The starting design is a nanobody modelled against a cytochrome c domain-containing protein from Bacteroidota.

Target: MKLVYLAASAAVWSICAFTKQADAPKNVMLAPVETVAKSSQTVADSKDDVVKRGQYLVTIMGCADCHAPKKMTAQGPAPDMDRFLSGHNSAQPMGTFDKSILKTGEWVVFNGQSTAFAGPWGMSFAANLTPDETGIGNWSFEQFNTAMRKGKFKGLENSRPLMPPMPWFNYVNMADGDMRAIFAYLKSIKPVSNVVPSYIPPAP

Starting nanobody: QVQLQESGGGLVQAGGSLRLSCAASGSIFFPIMLGWYRQAPGKQREFVAISPKEKSNPAGSVKGRFTISRDNAKNTVYLQMNSLEPEDTAVYYCNVQKWFGFYWGQGTQVTVSA

Structure prediction before any mutation:
Amino acid sequence: MKLVYLAASAAVWSICAFTKQADAPKNVMLAPVETVAKSSQTVADSKDDVVKRGQYLVTIMGCADCHAPKKMTAQGPAPDMDRFLSGHNSAQPMGTFDKSILKTGEWVVFNGQSTAFAGPWGMSFAANLTPDETGIGNWSFEQFNTAMRKGKFKGLENSRPLMPPMPWFNYVNMADGDMRAIFAYLKSIKPVSNVVPSYIPPAP
Amino acid sequence: QVQLQESGGGLVQAGGSLRLSCAASGSIFFPIMLGWYRQAPGKQREFVAISPKEKSNPAGSVKGRFTISRDNAKNTVYLQMNSLEPEDTAVYYCNVQKWFGFYWGQGTQVTVSA
């Protein structure tokens, strides 16, 4: 990629370079002070690189496999991009299944949306990862980091563990830069209002 | 296969103390999480405390009163319960998570009389 100045908006809209990360860390001096005119690229290039890294990681980690509602397309089921990463859609009724499947602890069940899960832990629901206030919109990075590395519900030290199938134990040793990139990407996507149902522990 | 056996429940007066034990058999020598949950009559099972390694991370409702600890050499986890209150009355369940395994004990009854 050449240093292609998005000459479009050469007056560029420095406001966009600095406003998209309202939840960015303190002291966000991500790039050096710019001095060269021909490279009228904004410092947003460094933020765009972080967000692109986060998007890549979220994609290869498979977050959308569980956290994105699906809809049928001509090519088969795909994520519903209008509700991308918004978690289990609380407005849709769930079907039923024969709960005796769970009795031995050897099998688990995903619903047809792959956003609700039943197993020896009871029933768990994929969280809303969008930057809406019903998702992670009000989360600090530290709260997100605690949820991902320590498996704590809502990233609170005194909360319950995250429930299966969320594989937080794979993220314990993630590089700090990658964790920040994932958070930055998740803060950049479309907010979707969705209050995900509460975890249901096993019946006695 | 992992099997969990709780012990140490019983009847205690309000303000008293109990120490629960959970002995594990099978392959839990490197668990991801060891913990305690409880279920009061007519309520859903709720989180009490976990011990990810050597730390004690109690739920907010029991912080300062309950302490989880573990003895890795004996494959045993403990719950020290102090300043017990009648609302602590419940069946207490030991829990182990090891990678994709998720295991419960059979439970031990704790009853706190006024």
């Amino acid at each position: 990629m050449k240093l292609v100045y998005l000459a479009a908006s050469a007056a560029v809209w420095s406001i966009c370079a600095f406003t998209k990360q309202a939840d960015a860390p303190k002291n966000v001096m991500l790039a050096p002070v710019e001095t060269v005119a021909k490279s009228s690229q904004t410092v947003a290039d460094s933020k765009d690189d972080v967000v692109k890294r986060g998007q890549y990681l979220v994609t290869i980690m498979g977050c959308a496999d569980c956290h994105a509602p699906k809809k049928m397309t001509a090519q088969g089921p795909a994520p519903d991009m209008d509700r991308f990463l918004s978690g289990h859609n609380s407005a849709q009724p769930m079907g039923t299944f024969d709960k005796s499947i769970l009795k031995t602890g050897e099998w688990v069940v995903f619903n047809g949306q792959s956003t609700a899960f039943a197993g020896p832990w009871g029933m768990s629901f994929a969280a809303n990862l969008t930057p809406d206030e019903t998702g992670i919109g009000n989360w600090s990075f530290e709260q997100f980091n605690t949820a991902m590395r320590k498996g704590k519900f809502k990233g609170l030290e005194n909360s319950r563990p995250l429930m299966p199938p969320m594989p937080w134990f794979n993220y314990v040793n993630m590089a700090d830069g990658d964790m920040r990139a994932i958070f930055a990407y998740l803060k950049s996507i479309k907010p979707v209002s969705n209050v995900v149902p509460s975890y249901i522990p096993p019946a006695p | 296969q992992v099997q969990l056996q709780e012990s140490g429940g019983g009847l205690v007066q309000a303000g008293g103390s109990l120490r629960l034990s959970c002995a594990a058999s099978g392959s839990i020598f490197f668990p991801i999480m060891l913990g305690w949950y409880r279920q009061a009559p007519g309520k859903q099972r709720e989180f009490v405390a976990i011990s990810p390694k050597e730390k004690s991370n109690p739920a907010g409702s029991v912080k300062g009163r309950f302490t989880i600890s573990r003895d890795n050499a004996k494959n045993t986890v403990y719950l020290q319960m102090n300043s017990l209150e009648p609302e602590d009355t419940a069946v207490y369940y030991c829990n182990v998570q090891k990678w994709f395994g998720f295991y419960w004990g059979q439970g031990t009854q704790v009853t706190v009389s006024a």

Residues are numbered sequentially along each chain, with no antibody scheme. Binder positions run to 114, and all target residues discussed lie from 120 upward.

The binder's I32, M33, W99 and F100 gather around the target's helical W168 and F169, while F102 lies against its loop residues P120, W121, M163 and P164. CDR2 faces the target's K150, K152 and E157, and the framework rests on proline-rich loops.

Every structure and binding effect here is calculated, not measured. Each variant is compared with the parent, the best design so far.

## Variant 1: CDR1 and CDR3

What does I32L/M33L/W99M do to the starting design?

Prediction: It is expected to hurt badly, and no reliable pose emerges. In the parent, I32 touches the target's W168 and F169, M33 touches P161 and W168, and W99 touches F169. All the replacements are hydrophobic, so shape may matter here, though no swap can be singled out.

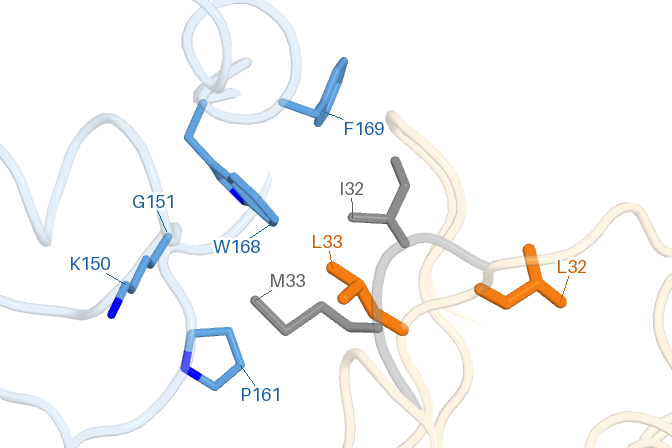
M33L and I32L laid onto the parent's pose near W168 and F169, with old side chains gray, new ones orange and target residues blue. Dashes in these pictures mark polar contacts in a single prediction; the discussion ignores those that don't recur across predictions.

## Variant 2: Isoleucine at 99

What about W99I alone?

Prediction: The swap is predicted to be neutral, so the parent stays. Isoleucine packs against the target's F169 as tryptophan does, suggesting that this contact needs no large ring. Elsewhere, the binder's K55 no longer sits near the like-charged K150.

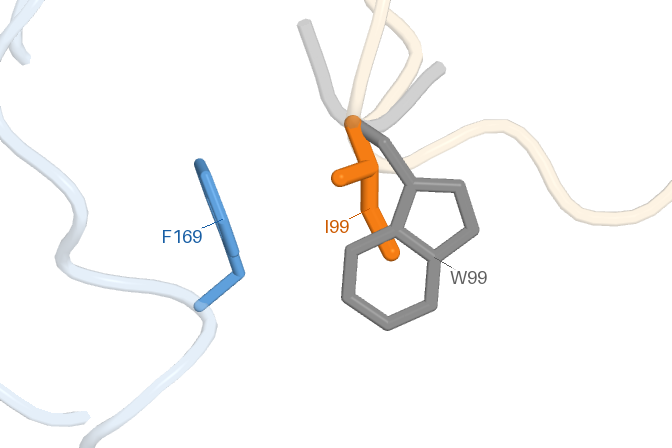
W99I beside the target's F169.

## Variant 3: Arginine at 99

How does W99R compare?

Prediction: It is expected to help, and becomes the parent. Arginine still lies against the target's F169, but adds hydrogen bonds to that residue's backbone and to N170. A long chain with a polar tip seems to serve both the ring and its polar surroundings. The binder's Q97 also reaches F169, while F102 loses touch with P120.

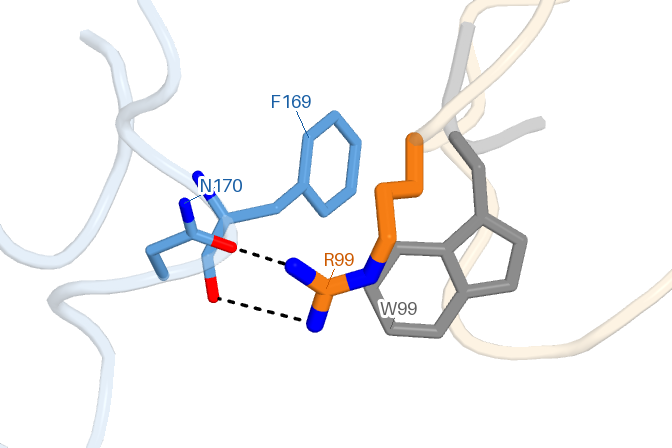
W99R with the target's F169 and N170.

## Variant 4: CDR2 and CDR3

With R99 in place, what follows from N57G/P58L/F102I?

Prediction: A large predicted loss follows, with no dependable pose. The parent's N57 hydrogen-bonds to the target's E157, P58 grazes N158, and F102 packs against W121, M163 and P164. Glycine has no side chain to bond with and isoleucine lacks a flat ring, so either could be responsible.

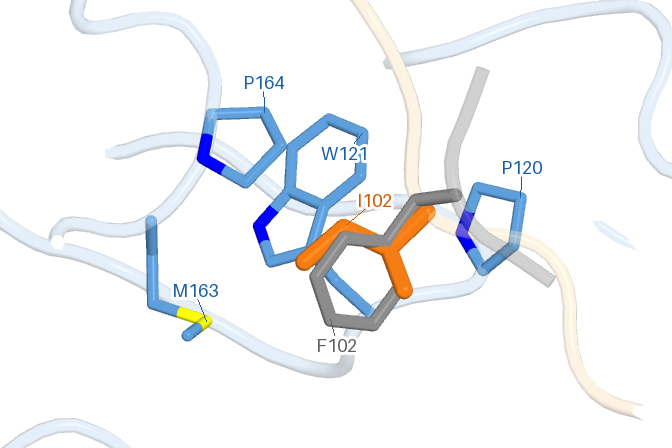
F102I among the target's P120, W121, M163 and P164.

## Variant 5: Positions 57, 58 and 97

Does N57T/P58Y/Q97H change the picture?

Prediction: The calculation finds little difference, and the parent is kept. Threonine trades the bonds to the target's E157 for one to K152, and packs on K152 and N158. Y58 only brushes N158, like the proline. H97 loses glutamine's bond to the L162 backbone but touches P164 as well as F169. These exchanges may roughly cancel.

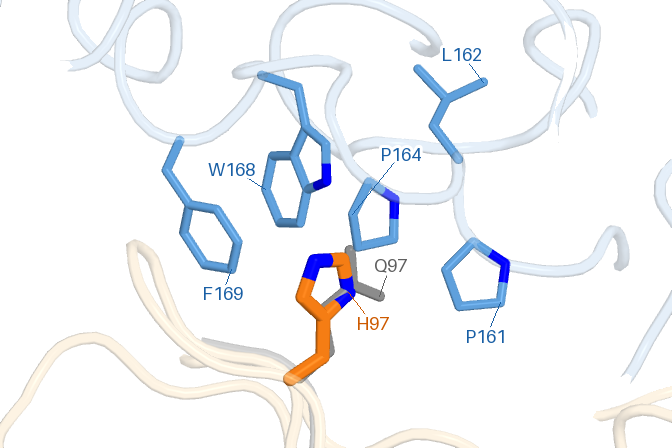
Q97H near the target's L162, P164 and F169.

## Variant 6: All three CDRs

What happens with P31L/I50H/R99V?

Prediction: The variant is computed to be unfavorable and is dropped. Valine keeps contact with the target's F169 but cannot make arginine's hydrogen bonds. L31 loses proline's contact with F169, and H50 exchanges packing on P161 for a bond to K152. The binder's N57 and Q97 also lose bonds to the target backbone, so the cost may be shared.

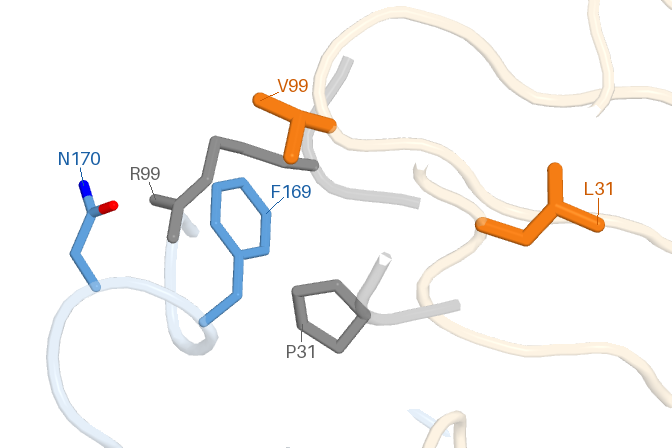
R99V and P31L near the target's F169 and N170.

## Variant 7: Glutamine at 99

How does R99Q fare by itself?

Prediction: It is predicted to be neutral, and R99 stays. Glutamine preserves the packing on the target's F169 and the hydrogen bond to N170, giving up only the backbone bond. This suggests that polar reach matters more here than positive charge.

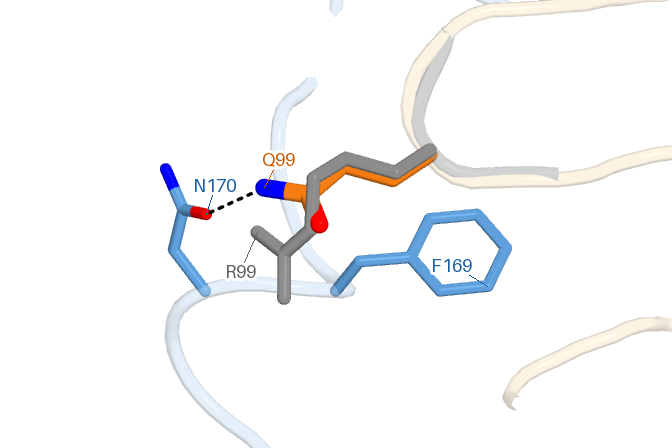
R99Q with the target's F169 and N170.

## Variant 8: Positions 50, 55 and 58

What is the effect of I50V/K55D/P58Y?

Prediction: The calculation favors it, and it becomes the parent. K55 sits near the target's K150, positive against positive, whereas D55 forms a salt bridge with it. That is a plausible source of the gain, though the swap is not tested alone. V50 keeps the contact with P161, and Y58 skims E157 and N158.

Elsewhere, the binder's Y37 meets M163 and N57 bonds to the S159 backbone, while Q97 loosens from L162 and F169.

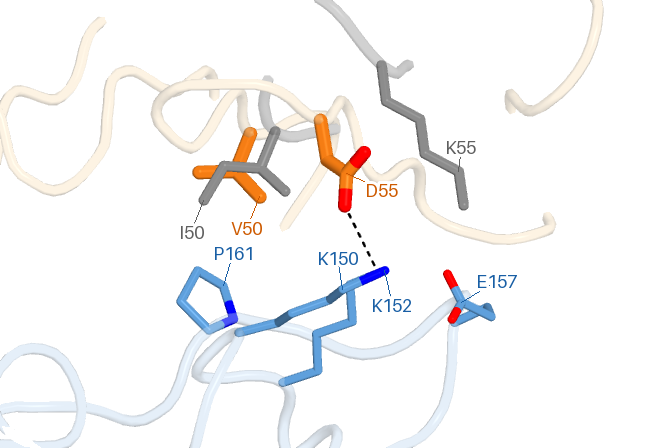
I50V and K55D with the target's K150, K152, E157 and P161.

## Variant 9: Positions 57, 59 and 102

Where does N57V/A59H/F102W lead?

Prediction: It is strongly disfavored and yields no trustworthy pose. The parent's N57 packs on the target's K152 and bonds to the E157 and S159 backbone, which a valine side chain cannot do. A59, barely touching N158, and F102, in the patch around W121, both grow larger, so the cause is unresolved.

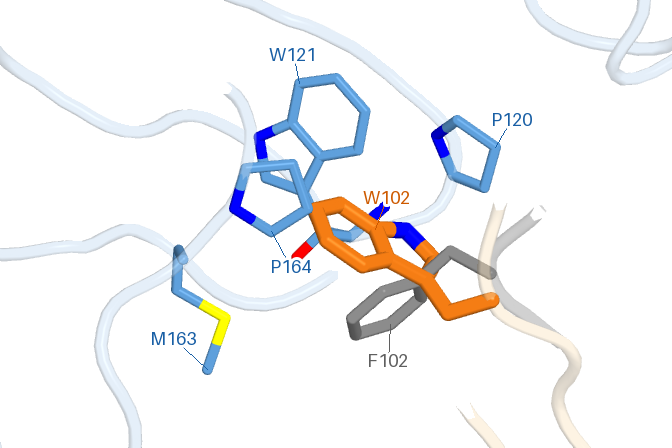
F102W laid onto the parent's pose among the target's P120, W121, M163 and P164.

## Variant 10: Positions 57, 59 and 97

And N57Y/A59N/Q97S?

Prediction: This is expected to hurt greatly, again without a settled pose. In the parent, A59 and Q97 make only glancing contacts, whereas N57 bonds to the target's backbone. Tyrosine may be too bulky for that role, although position 59 could also need to stay small.

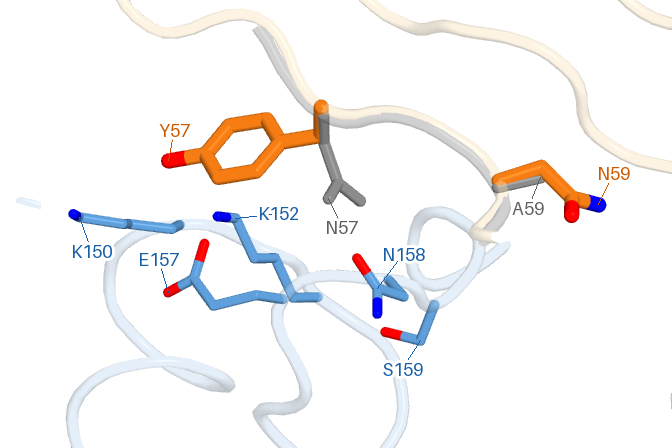
N57Y and A59N laid onto the parent's pose by the target's K152, E157, N158 and S159.

## Variant 11: CDR1 and CDR2

What comes of F30S/P52V/S56L?

Prediction: The result is a predicted gain, and all three swaps carry forward. None of the old residues has a lasting target contact, nor does S30 or L56. V52, however, packs against the target's W168. Extra hydrophobic cover on that ring is a likely explanation, though changes in loop shape could contribute.

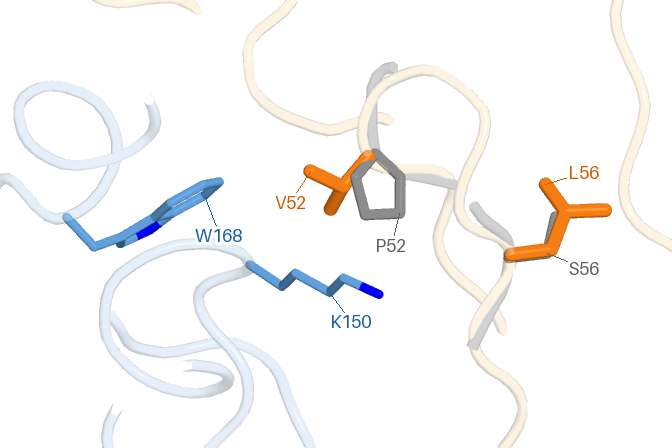
P52V and S56L near the target's K150 and W168.

## Variant 12: Positions 53, 98 and 102

How does the new parent take K53G/K98T/F102A?

Prediction: The swaps are predicted to be highly deleterious, leaving the pose uncertain. The parent's K53 just grazes the target's V172, and K98 has no stable contact. F102 covers P120, W121, M163 and P164, so shrinking it to a methyl group is the likeliest cause.

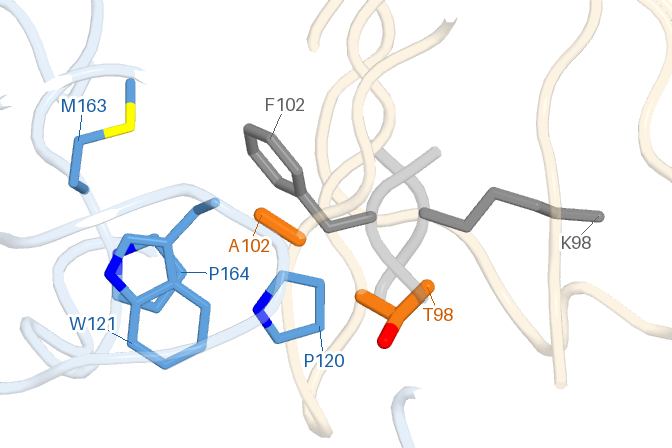
F102A and K98T, with the target's P120, W121, M163 and P164.

## Variant 13: Histidine, aspartate and arginine

What does N57H/Y58D/Q97R bring?

Prediction: It is computed to be very unfavorable. H57 bonds to the target's K152 in place of the S159 backbone, D58 barely meets N158, and the binder's V52 comes off W168. Yet R97 gains a bond to the L162 backbone and firmer packing on P164 and F169. The contacts do not fully explain so large a loss.

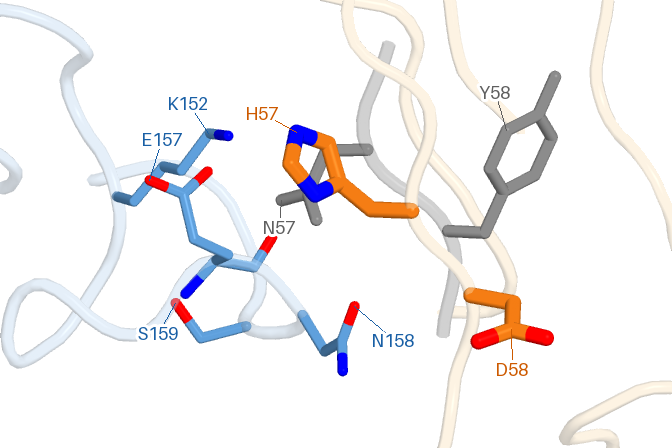
N57H and Y58D by the target's K152, E157, N158 and S159.

## Variant 14: Positions 58, 97 and 102

How does Y58H/Q97M/F102W turn out?

Prediction: No clear change is expected, and the parent stands. H58 remains marginal at the target's N158, M97 settles against F169, and W102 covers the same residues as phenylalanine. Tryptophan can therefore fit, which points toward N57V or A59H in variant 9, although the parent there differs.

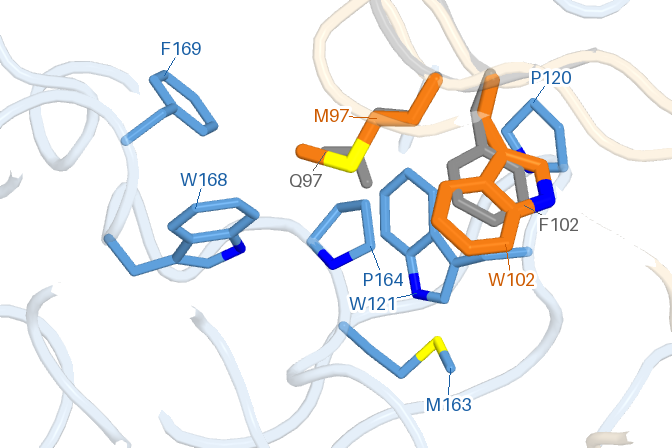
F102W and Q97M near the target's W121, M163, P164 and F169.

## Variant 15: Isoleucine at 31

What does P31I do?

Prediction: It is computed to be neutral and is not kept. Neither side chain holds a steady contact with the target in this parent, which probably explains the indifference.

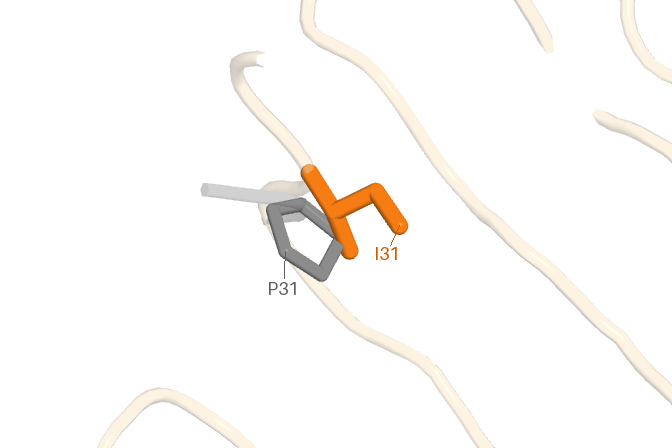
P31I, with no target residue close enough to draw.

## What this target wants

The best design is variant 11, carrying F30S/I50V/P52V/K55D/S56L/P58Y/W99R. It is predicted to be far better than the start, with a confidently modelled interface.

Final nanobody: QVQLQESGGGLVQAGGSLRLSCAASGSIFSPIMLGWYRQAPGKQREFVAVSVKEDLNYAGSVKGRFTISRDNAKNTVYLQMNSLEPEDTAVYYCNVQKRFGFYWGQGTQVTVSA

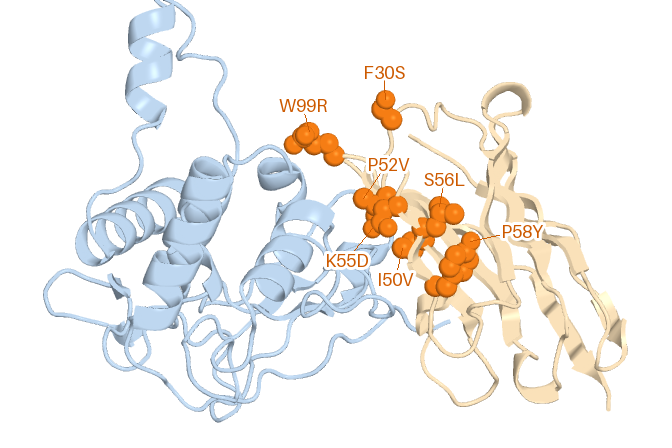
The final complex, with the target pale blue, the binder pale orange and side chains that differ from the start as orange spheres.

The predictions favor hydrophobic cover on the target's P161, W168 and F169, supplied by the binder's I32, M33, V50 and V52. Position 102 appears to need an aromatic ring against P120, W121, M163 and P164. Position 99 does best with arginine or glutamine, which lie along F169 and bond to N170.

Near the target's lysines, the favored design has aspartate at 55, finally paired with K152 rather than K150, though close to the like-charged E157. Position 57 seems to want a compact polar residue, asparagine or perhaps threonine. The framework's Y37, Q39, Q44, R45, F47 and W104 also line the interface, but none is varied.

The calculations argue against shrinking F102, putting glycine, valine or a ring at 57, enlarging A59, or reshaping I32 and M33 together. Each of these cautions rests on combined swaps, so the blame for any single one remains an inference.